How can a small protein cover a surface where aromatic rings sit among charges of both signs? This site on a DUF1835 domain-containing protein from the Chryseobacterium group mixes tyrosines and phenylalanines with acidic and basic side chains, so a binder has to bury nonpolar surface without leaving charges stranded.

The target sequence is: MKKTFHIANGDYLAEYLNKTSVGGEIIVCREALISGPLQSDSLDHFWKIRSEFVSGEYEASQQSYYKKVVPEFQKILDIPENAEVNLWFEDDLFCQVNIWFCISLLSEKKNIQVFRVFPQVPDVEDHWKGFSLSGSHALEESYRLKEEFRKEDIRLGAHFWNAYKNQDKNQLSRLSENKSVCFRYLKEVIDAYCNAFPENTSLTNPEVFVKKLTENGVRDFNIIFKEFQQNFGIYGYGDVQVKNMCHKAINR

The starting design, a 68-residue minibinder with three helices, is: SDDDLSDDEFILKGLLGGKFPFDRIQALAKKLEEFGDSDSPEARAARAEYEDLMRKWNRFLRMYNRKQ

In silico complex, binder last:
């Protein structure tokens, strides 16, 4: 009997998937690999570096990281041969870095089918809203319309991961010229990465935006977050990241 | 249920658990206006989801406002 796995980017999507008829085992990709150090000699070293970053940057413990994050990734490593693996990831930079990492883990496996499941959103104004507007029917339709990864698509994802963890902007730009039905908006997302994290500057464009809003007296986080999502949705930062930017701007 | 999460686990979920579906709140609010006083299964489900999301969002806001 073929086993079916769904790797969802985050808990909110996983909760909605549990209400659908898609079946299979749900694994939660619970990470924010867009930010912080990524270079390591092993997965055990990687978890240590990531747990230290998360606990040092935010109010989360290293113990909770090992309890809630690492076991989900271990489930990915334990996926058996001949499985169907569905990757439920949005198109923003946050989600793309996470899917590249997941693909790098899956690239070591033999005889699995890997699929990309895309959110059903309008093209122009809602590119970055992802699955957040989807109901159960829309999620089931996304599953029906999934695209299968070819070997070259898996390799592309693994190459993106390696280039991203090494902060290799030139290689990321070269890779973003590739065409694949499994990855959308690669050029736009990589251009945004290069613009957000310029060499020789202390602030990214998203951070400058938040700082200016707070300096101009905007104090309602609902307003700040809505404005941020409208202008910087391509990065995929969530409420906790944006609130942390606000705290740094106010408290410094 | 998220009500059982410690503050540490709640923050970890918010940080690493993907984007909170903030746009979903607005979509549900619009749906609830269209339902009015209806007590259909669809209206009840929408109200339950809206209230759940608002509870989570308000918990997030309270936690961060208390750290000032």
């Amino acid at each position: 009997m073929k086993k079916t796995f769904h790797i969802a980017n985050g808990d909110y999507l996983a909760e909605y998937l549990n209400k659908t008829s898609v079946g299979g085992e749900i694994i939660v990709c619970r990470e924010a690999l867009i930010s912080g150090p990524l270079q390591s000699d092993s997965l055990d070293h990687f978890w240590k570096i990531r747990s230290e970053f998360v606990s040092g940057e935010y109010e989360a413990s290293q113990q909770s990281y090992y309890k809630k994050v690492v076991p989900e990734f271990q489930k990915i490593l334990d996926i058996p041969e001949n499985a169907e693996v569905n990757l439920w990831f949005e198109d923003d930079l946050f989600c793309q870095v996470n899917i590249w990492f997941c693909i790098s883990l899956l690239s070591e496996k033999k005889n699995i089918q890997v699929f990309r499941v895309f959110p059903q959103v309008p093209d122009v104004e809602d590119h970055w809203k992802g699955f957040s507007l989807s109901g159960s029917h829309a999620l089931e339709e996304s599953y029906r319309l999934k695209e299968e990864f070819r070997k070259e698509d898996i390799r592309l994802g693994a190459h993106f991961w390696n280039a991203y963890k090494n902060q290799d902007k030139n290689q990321l730009s070269r890779l973003s010229e590739n065409k694949s039905v499994c990855f959308r908006y690669l050029k736009e997302v990589i251009d945004a990465y290069c613009n957000a994290f310029p060499e020789n500057t202390s602030l990214t464009n998203p951070e400058v935006f938040v700082k200016k809003l707070t300096e101009n007296g905007v104090r309602d986080f609902n307003i700040i977050f809505k404005e941020f999502q409208q202008n910087f949705g391509i990065y995929g930062y969530g409420d906790v990241q944006v609130k942390n930017m606000c705290h740094k701007a106010i408290n410094r | 249920s998220d009500d059982d999460l410690s503050d540490d686990e709640f923050i970890l979920k918010g940080l690493l658990g993907g984007k909170f579906p903030f746009d979903r709140i607005q979509a549900l609010a619009k749906k609830l206006e269209e339902f009015g006083d209806s007590d259909s299964p669809e209206a009840r489900a929408a109200r339950a989801e809206y209230e759940d999301l608002m509870r989570k969002w308000n918990r997030f806001l309270r936690m961060y406002n208390r750290k000032q």

All structures and effects on binding here are computed, not measured. Each design alters the parent, meaning the best binder up to that point.

## Positions 15 and 61

What happens with phenylalanine in place of Leu15 and asparagine in place of Leu61? The design scores level with the parent, which stays. In helix 1, Leu15 rests against target Val54, Tyr58, Val240 and Gln241, whereas the ring meets Asp239 and Val240. In helix 3, position 61 trades packing against target Phe221 for a hydrogen bond to Lys243. Gains and losses may cancel.

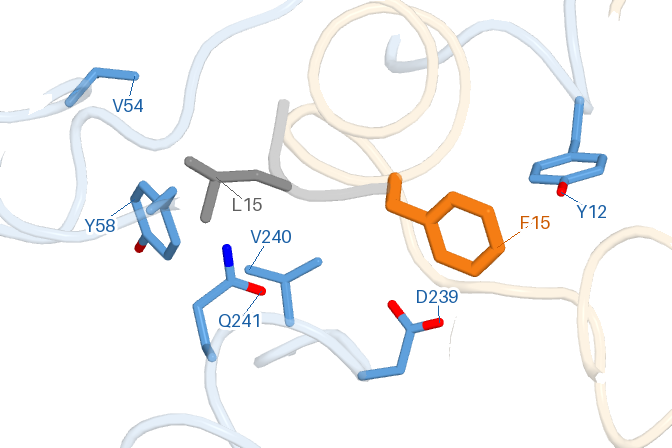
Phenylalanine (orange) in place of Leu15 (gray), with target residues including Val54, Tyr58, Asp239 and Val240 in blue. Here and below, any dashes link polar atoms that lie close in one sampled model; the text follows the consensus of the predictions, so the two can differ.

## Positions 53 and 57

How does the binder fare with valine in place of Leu53 and glycine in place of Trp57? Predicted affinity falls, and neither helix 3 change is kept. Leu53 only grazes target Tyr16, but Trp57 lies against target Phe221, Phe225 and Asp239 and hydrogen-bonds to Asn222. Neither replacement holds a lasting contact. Losing the broad indole ring is the likelier cause, though the changes are not tested separately.

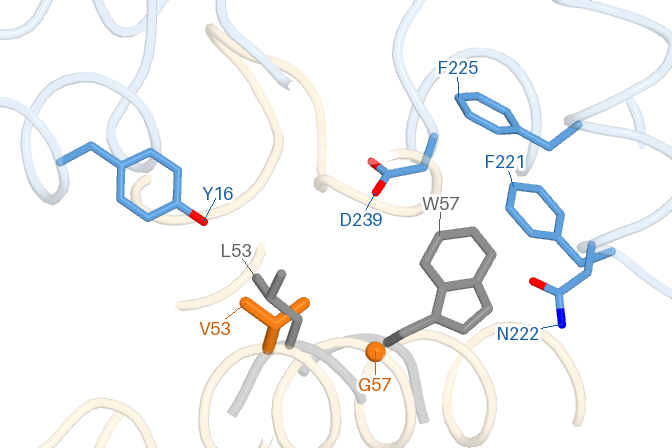
Glycine in place of Trp57 and valine in place of Leu53, with target Tyr16, Phe221, Asn222 and Phe225.

## Positions 56 and 67

What comes of arginine in place of Lys56 and aspartate in place of Lys67? The pair is computed to be favorable, and this design becomes the parent. Arg56 preserves the salt bridge to target Glu15. At the end of helix 3, position 67 switches partners: lysine pairs with target Glu59, while aspartate pairs with Lys243 and touches His247. Neighboring target charges of both signs allow the reversal, but either change could supply the gain.

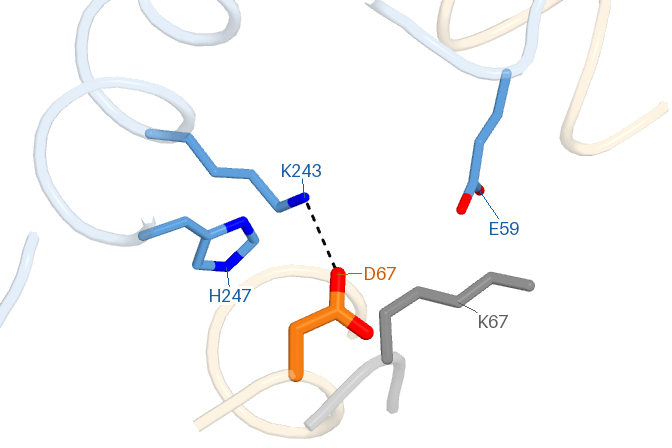
Aspartate in place of Lys67, with target Glu59, Lys243 and His247.

## Positions 20 and 49

What about tryptophan in place of Phe20 and phenylalanine in place of Glu49? The predicted effect is negative, so the parent stands. In helix 2, Trp20 keeps contact with target Tyr12 and adds Tyr16, Phe131 and Ser132. Phe49 still touches target Tyr16 but cannot make glutamate's hydrogen bond. Binder Leu16 also loses its backbone bond to target Glu31 and some packing, suggesting that the added bulk shifts the fit elsewhere.

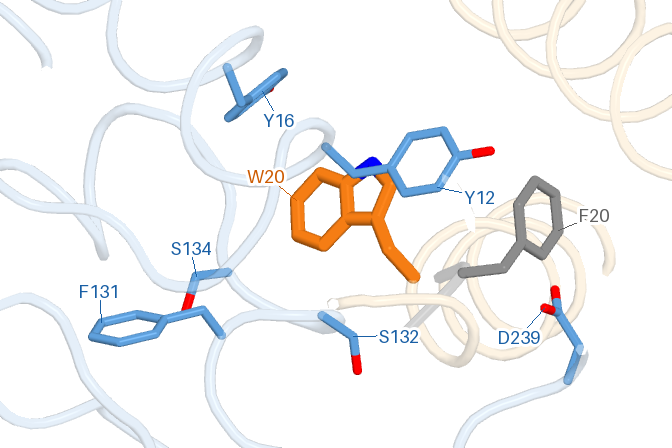
Tryptophan in place of Phe20, with target Tyr12, Tyr16, Phe131 and Ser132.

## Position 14

What does arginine in place of Gly14 do? Predicted affinity rises, and Arg14 is carried forward. The glycine in helix 1 only skims the target around Asp239. Arginine forms a salt bridge with that aspartate and lies against target Tyr12. A long, positively charged side chain appears well suited to a gap bordered by an acid and an aromatic ring.

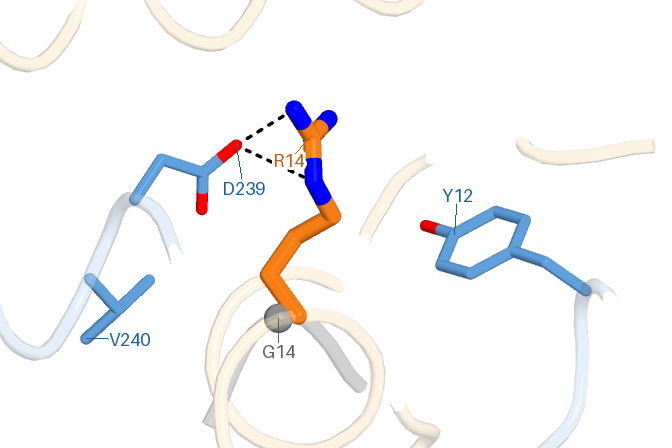
Arginine in place of Gly14, with target Tyr12, Asp239 and Val240.

## Position 27

Does phenylalanine in place of Ala27 make a difference? The predicted effect is neutral, and the parent is retained. The ring extends from helix 2 onto target Leu133, which alanine hardly reaches. Meanwhile binder Lys19 loses its salt bridge to target Asp92, which may offset the new nonpolar contact.

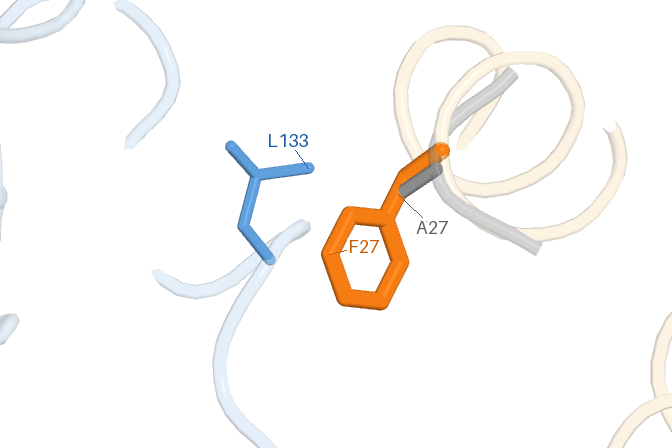
Phenylalanine in place of Ala27, with target Leu133.

## Positions 2 and 16

What follows from phenylalanine in place of Asp2 and histidine in place of Leu16? Predicted affinity holds about steady, and neither is adopted. Phe2 removes a negative charge near target Glu15 but finds no stable partner. In the loop after helix 1, Leu16 contacts target Arg30, Glu31, Ala32, Val54 and Tyr65. Histidine instead meets target Gly10 and Tyr12, with a backbone hydrogen bond to Asn9, so the loop seems to have another workable position.

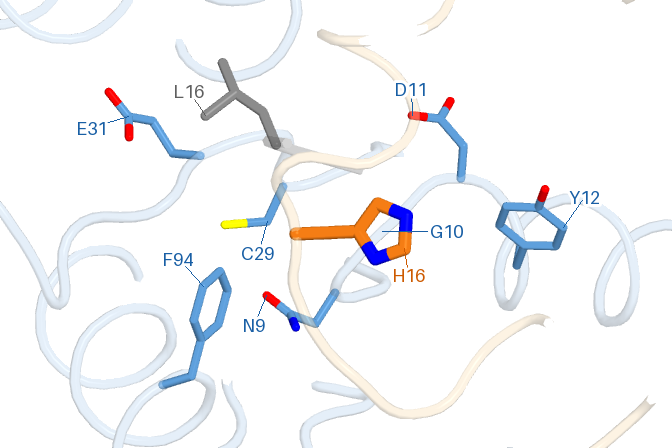
Histidine in place of Leu16, with target Asn9, Gly10, Tyr12 and Glu31.

## Positions 12 and 64

How do alanine in place of Leu12 and tryptophan in place of Tyr64 compare with the parent? They score about the same and are set aside. Alanine gives up leucine's packing against target Ser64 and Lys68. In helix 3, tryptophan keeps target Phe221 and Lys243, adds Ile224 and Cys246, and hydrogen-bonds to the Arg219 backbone. The larger ring may make up for what helix 1 loses.

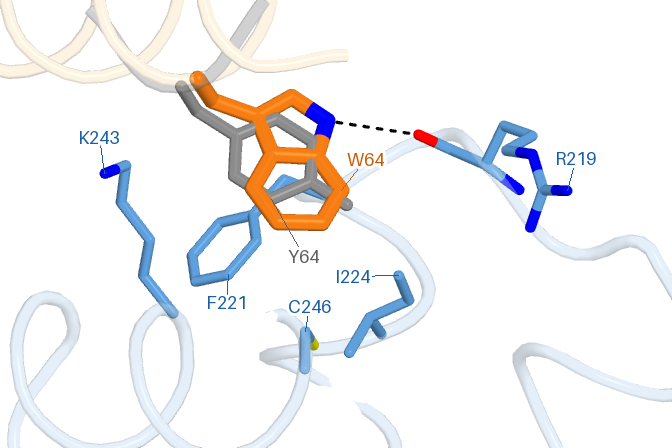
Tryptophan in place of Tyr64, with target Arg219, Phe221, Ile224, Lys243 and Cys246.

## Positions 14 and 64

What is the result of aspartate in place of Arg14 and leucine in place of Tyr64? The design scores below the parent and is dropped. Asp14 hydrogen-bonds to target Tyr12, but the salt bridge to Asp239 gives way to two neighboring negative charges. Leu64 retains contact with target Phe221 and Lys243. Repulsion is therefore the more plausible explanation, although a cost from leucine cannot be excluded.

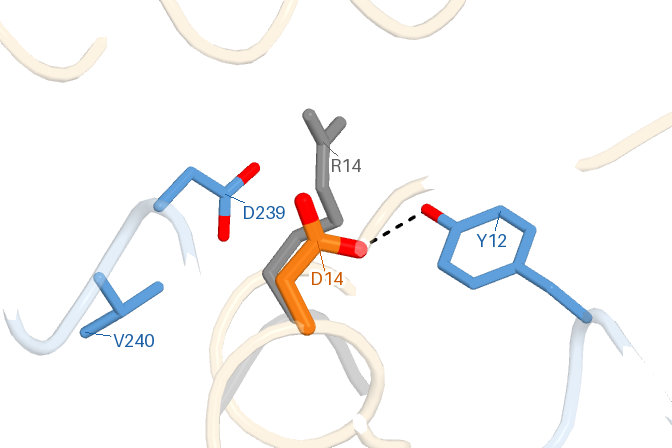
Aspartate in place of Arg14, with target Tyr12, Asp239 and Val240.

## Positions 16 and 68

What happens with histidine in place of Leu16 and methionine in place of Gln68? Predicted affinity falls sharply, and the parent stays. In the parent, Leu16 is well packed and bonded through its backbone to target Glu31, while the terminal Gln68 just brushes target Arg219. The variant cannot be placed reliably on the target, so its contacts offer no explanation. Since His16 is tolerated alongside Phe2, histidine alone cannot be blamed.

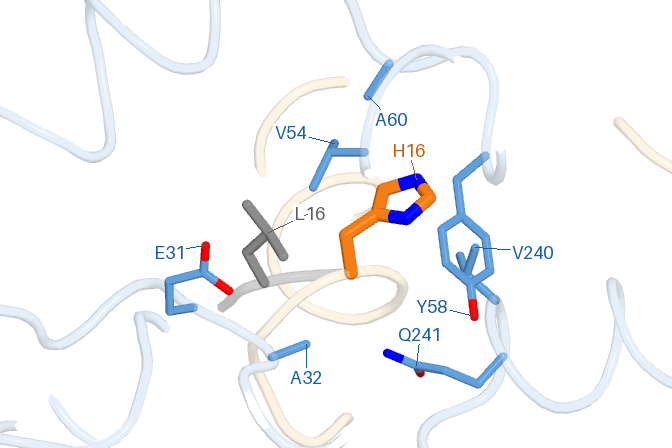
Histidine in place of Leu16, overlaid on the parent's pose, with target Glu31, Ala32, Val54 and Tyr58.

## Position 13

What does methionine in place of Lys13 do? It is computed to be neutral and is not kept. From helix 1, lysine lies against target Asp11 and Tyr12 and pairs with Glu15. Uncharged methionine instead contacts target Arg30 and Lys68. Binder Ile11 gains packing against target Tyr58 and Ala60, perhaps helping to balance the lost salt bridge.

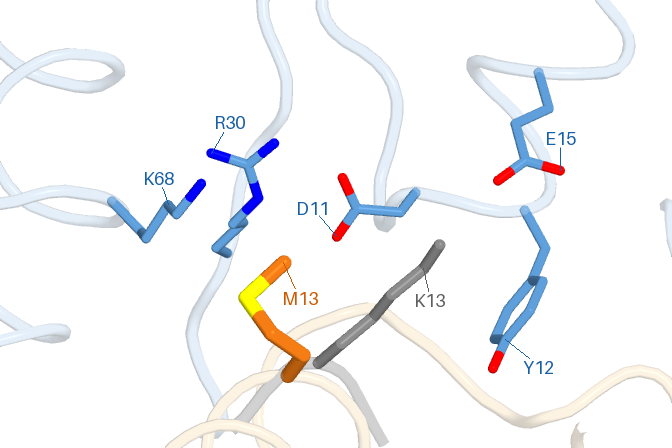
Methionine in place of Lys13, with target Asp11, Tyr12, Glu15, Arg30 and Lys68.

## Position 15

How does glutamine in place of Leu15 fare? Predicted affinity is essentially unchanged, so leucine remains. Glutamine still rests against target Tyr58 and Val240 and keeps the backbone hydrogen bond to Gln241. This spot apparently accepts a polar side chain of similar size.

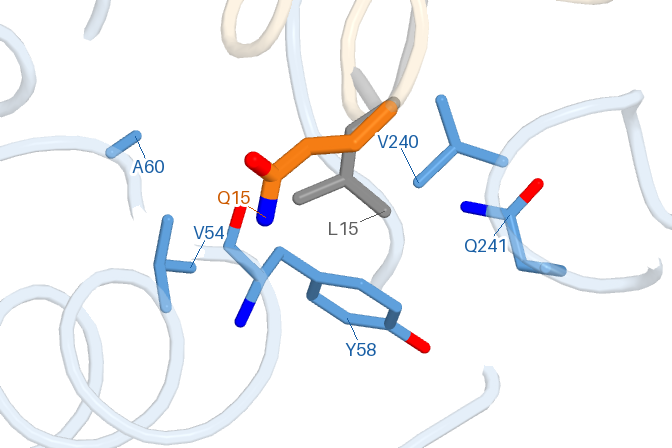
Glutamine in place of Leu15, with target Tyr58, Val240 and Gln241.

## Position 23

Does glutamate in place of Asp23 matter? The design scores on a par with the parent, which is kept. Both acids reach from helix 2 to target Lys129, and the extra methylene alters neither the charge nor the partner.

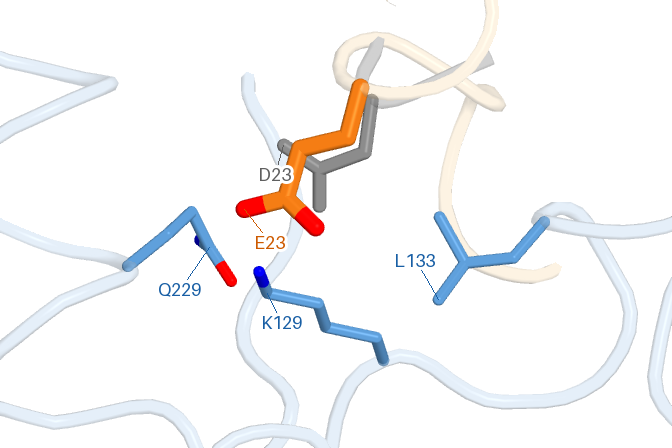
Glutamate in place of Asp23, with target Lys129, Leu133 and Gln229.

## Positions 24 and 61

What comes of phenylalanine in place of Arg24 and aspartate in place of Leu61? The pair is computed to be strongly unfavorable and is discarded. Phe24 touches target Tyr16 and Leu133 but lacks arginine's hydrogen bond to the Leu133 backbone. Asp61 gains a salt bridge to target Lys243, yet both it and binder Phe60 lose contact with target Phe221. Asparagine is tolerated at 61 in an earlier pair, so the cost may come from a full charge beside this aromatic patch, the loss of Arg24, or both.

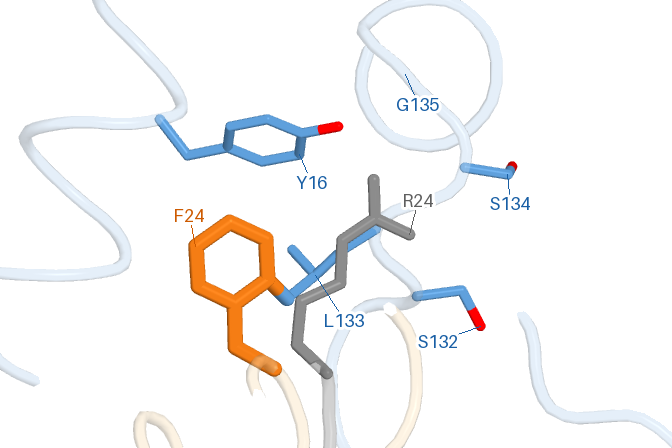
Phenylalanine in place of Arg24, with target Tyr16, Ser132 and Leu133.

## Positions 16 and 27

What about alanine in place of Leu16 and phenylalanine in place of Ala27? The design scores above the parent and replaces it. Ala16 sits against target Arg30 and Phe94, giving up leucine's other contacts, while binder Leu15 now occupies target Glu31, Ala32 and Val54. Phe27 again covers target Leu133. Because Phe27 alone is neutral, the gain seems to need alanine, whose small size may let the loop resettle, possibly with help from the ring.

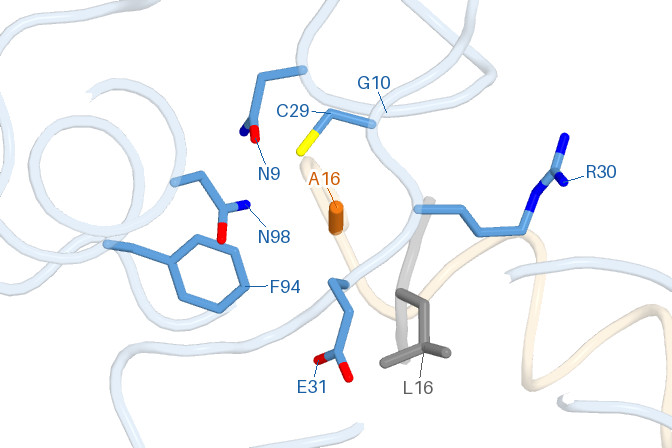
Alanine in place of Leu16, with target Arg30, Glu31 and Phe94.

## Positions 15 and 53

What follows from glutamine in place of Leu15 and phenylalanine in place of Leu53? The predicted effect is negligible, and the parent stays. Gln15 gives up packing against target Glu31, Ala32 and Val54 but touches Val240 and hydrogen-bonds to the Arg30 backbone. Phe53 reaches target Tyr12 and Tyr16, while binder Arg14 stops packing against Tyr12. The contacts seem to be redistributed without net benefit.

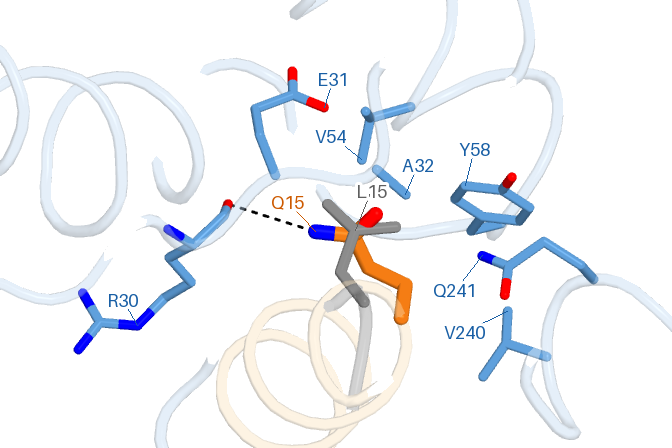
Glutamine in place of Leu15, with target Arg30, Tyr58, Val240 and Gln241.

## What the target wants

The best design overall carries arginine in place of Gly14 and Lys56, alanine in place of Leu16, phenylalanine in place of Ala27 and aspartate in place of Lys67. It scores far above the start, and its interface is predicted with confidence.

Its sequence is: SDDDLSDDEFILKRLAGGKFPFDRIQFLAKKLEEFGDSDSPEARAARAEYEDLMRRWNRFLRMYNRDQ

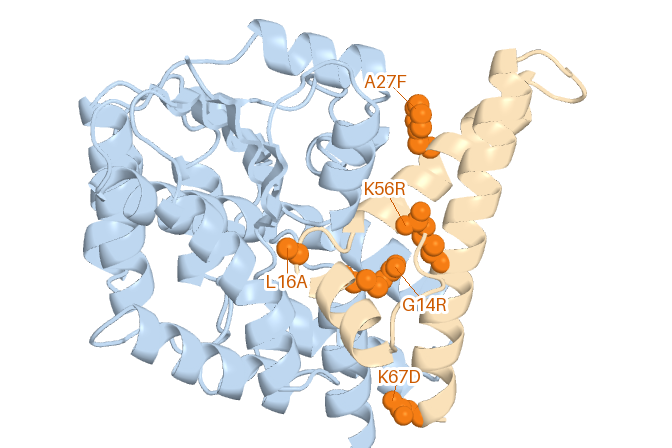
The final complex, with the target pale blue, the binder pale orange and side chains that differ from the start as orange spheres.

The predictions most clearly favor a long, positive side chain at binder position 14, between target Tyr12 and Asp239. They also favor alanine at 16, at least alongside Phe27, and Arg56 together with Asp67. Asp67 is an uncertain contributor, since it ends up near target Glu59 without its earlier salt bridge.

Two aromatic patches carry much of the modelled packing: binder Trp57, Phe60, Leu61 and Tyr64 gather around target Phe221, and binder Phe20 lies among target Tyr12, Tyr16 and Phe131. Polar links accompany them, from binder Lys19 to target Glu90, Arg24 to the Ser132 and Leu133 backbone, Glu49 to Tyr16, and Arg56 to Glu15. Binder positions 13, 15 and 23 tolerate the alternatives tried.

Judging from paired changes, the predictions disfavor an acid at 14 or 61, removal of the ring at 57, extra bulk at 20, and phenylalanine in place of the hydrogen-bonding residues at 24 and 49. Overall, they favor keeping the aromatic patches covered and matching nearby charges over simply adding larger rings.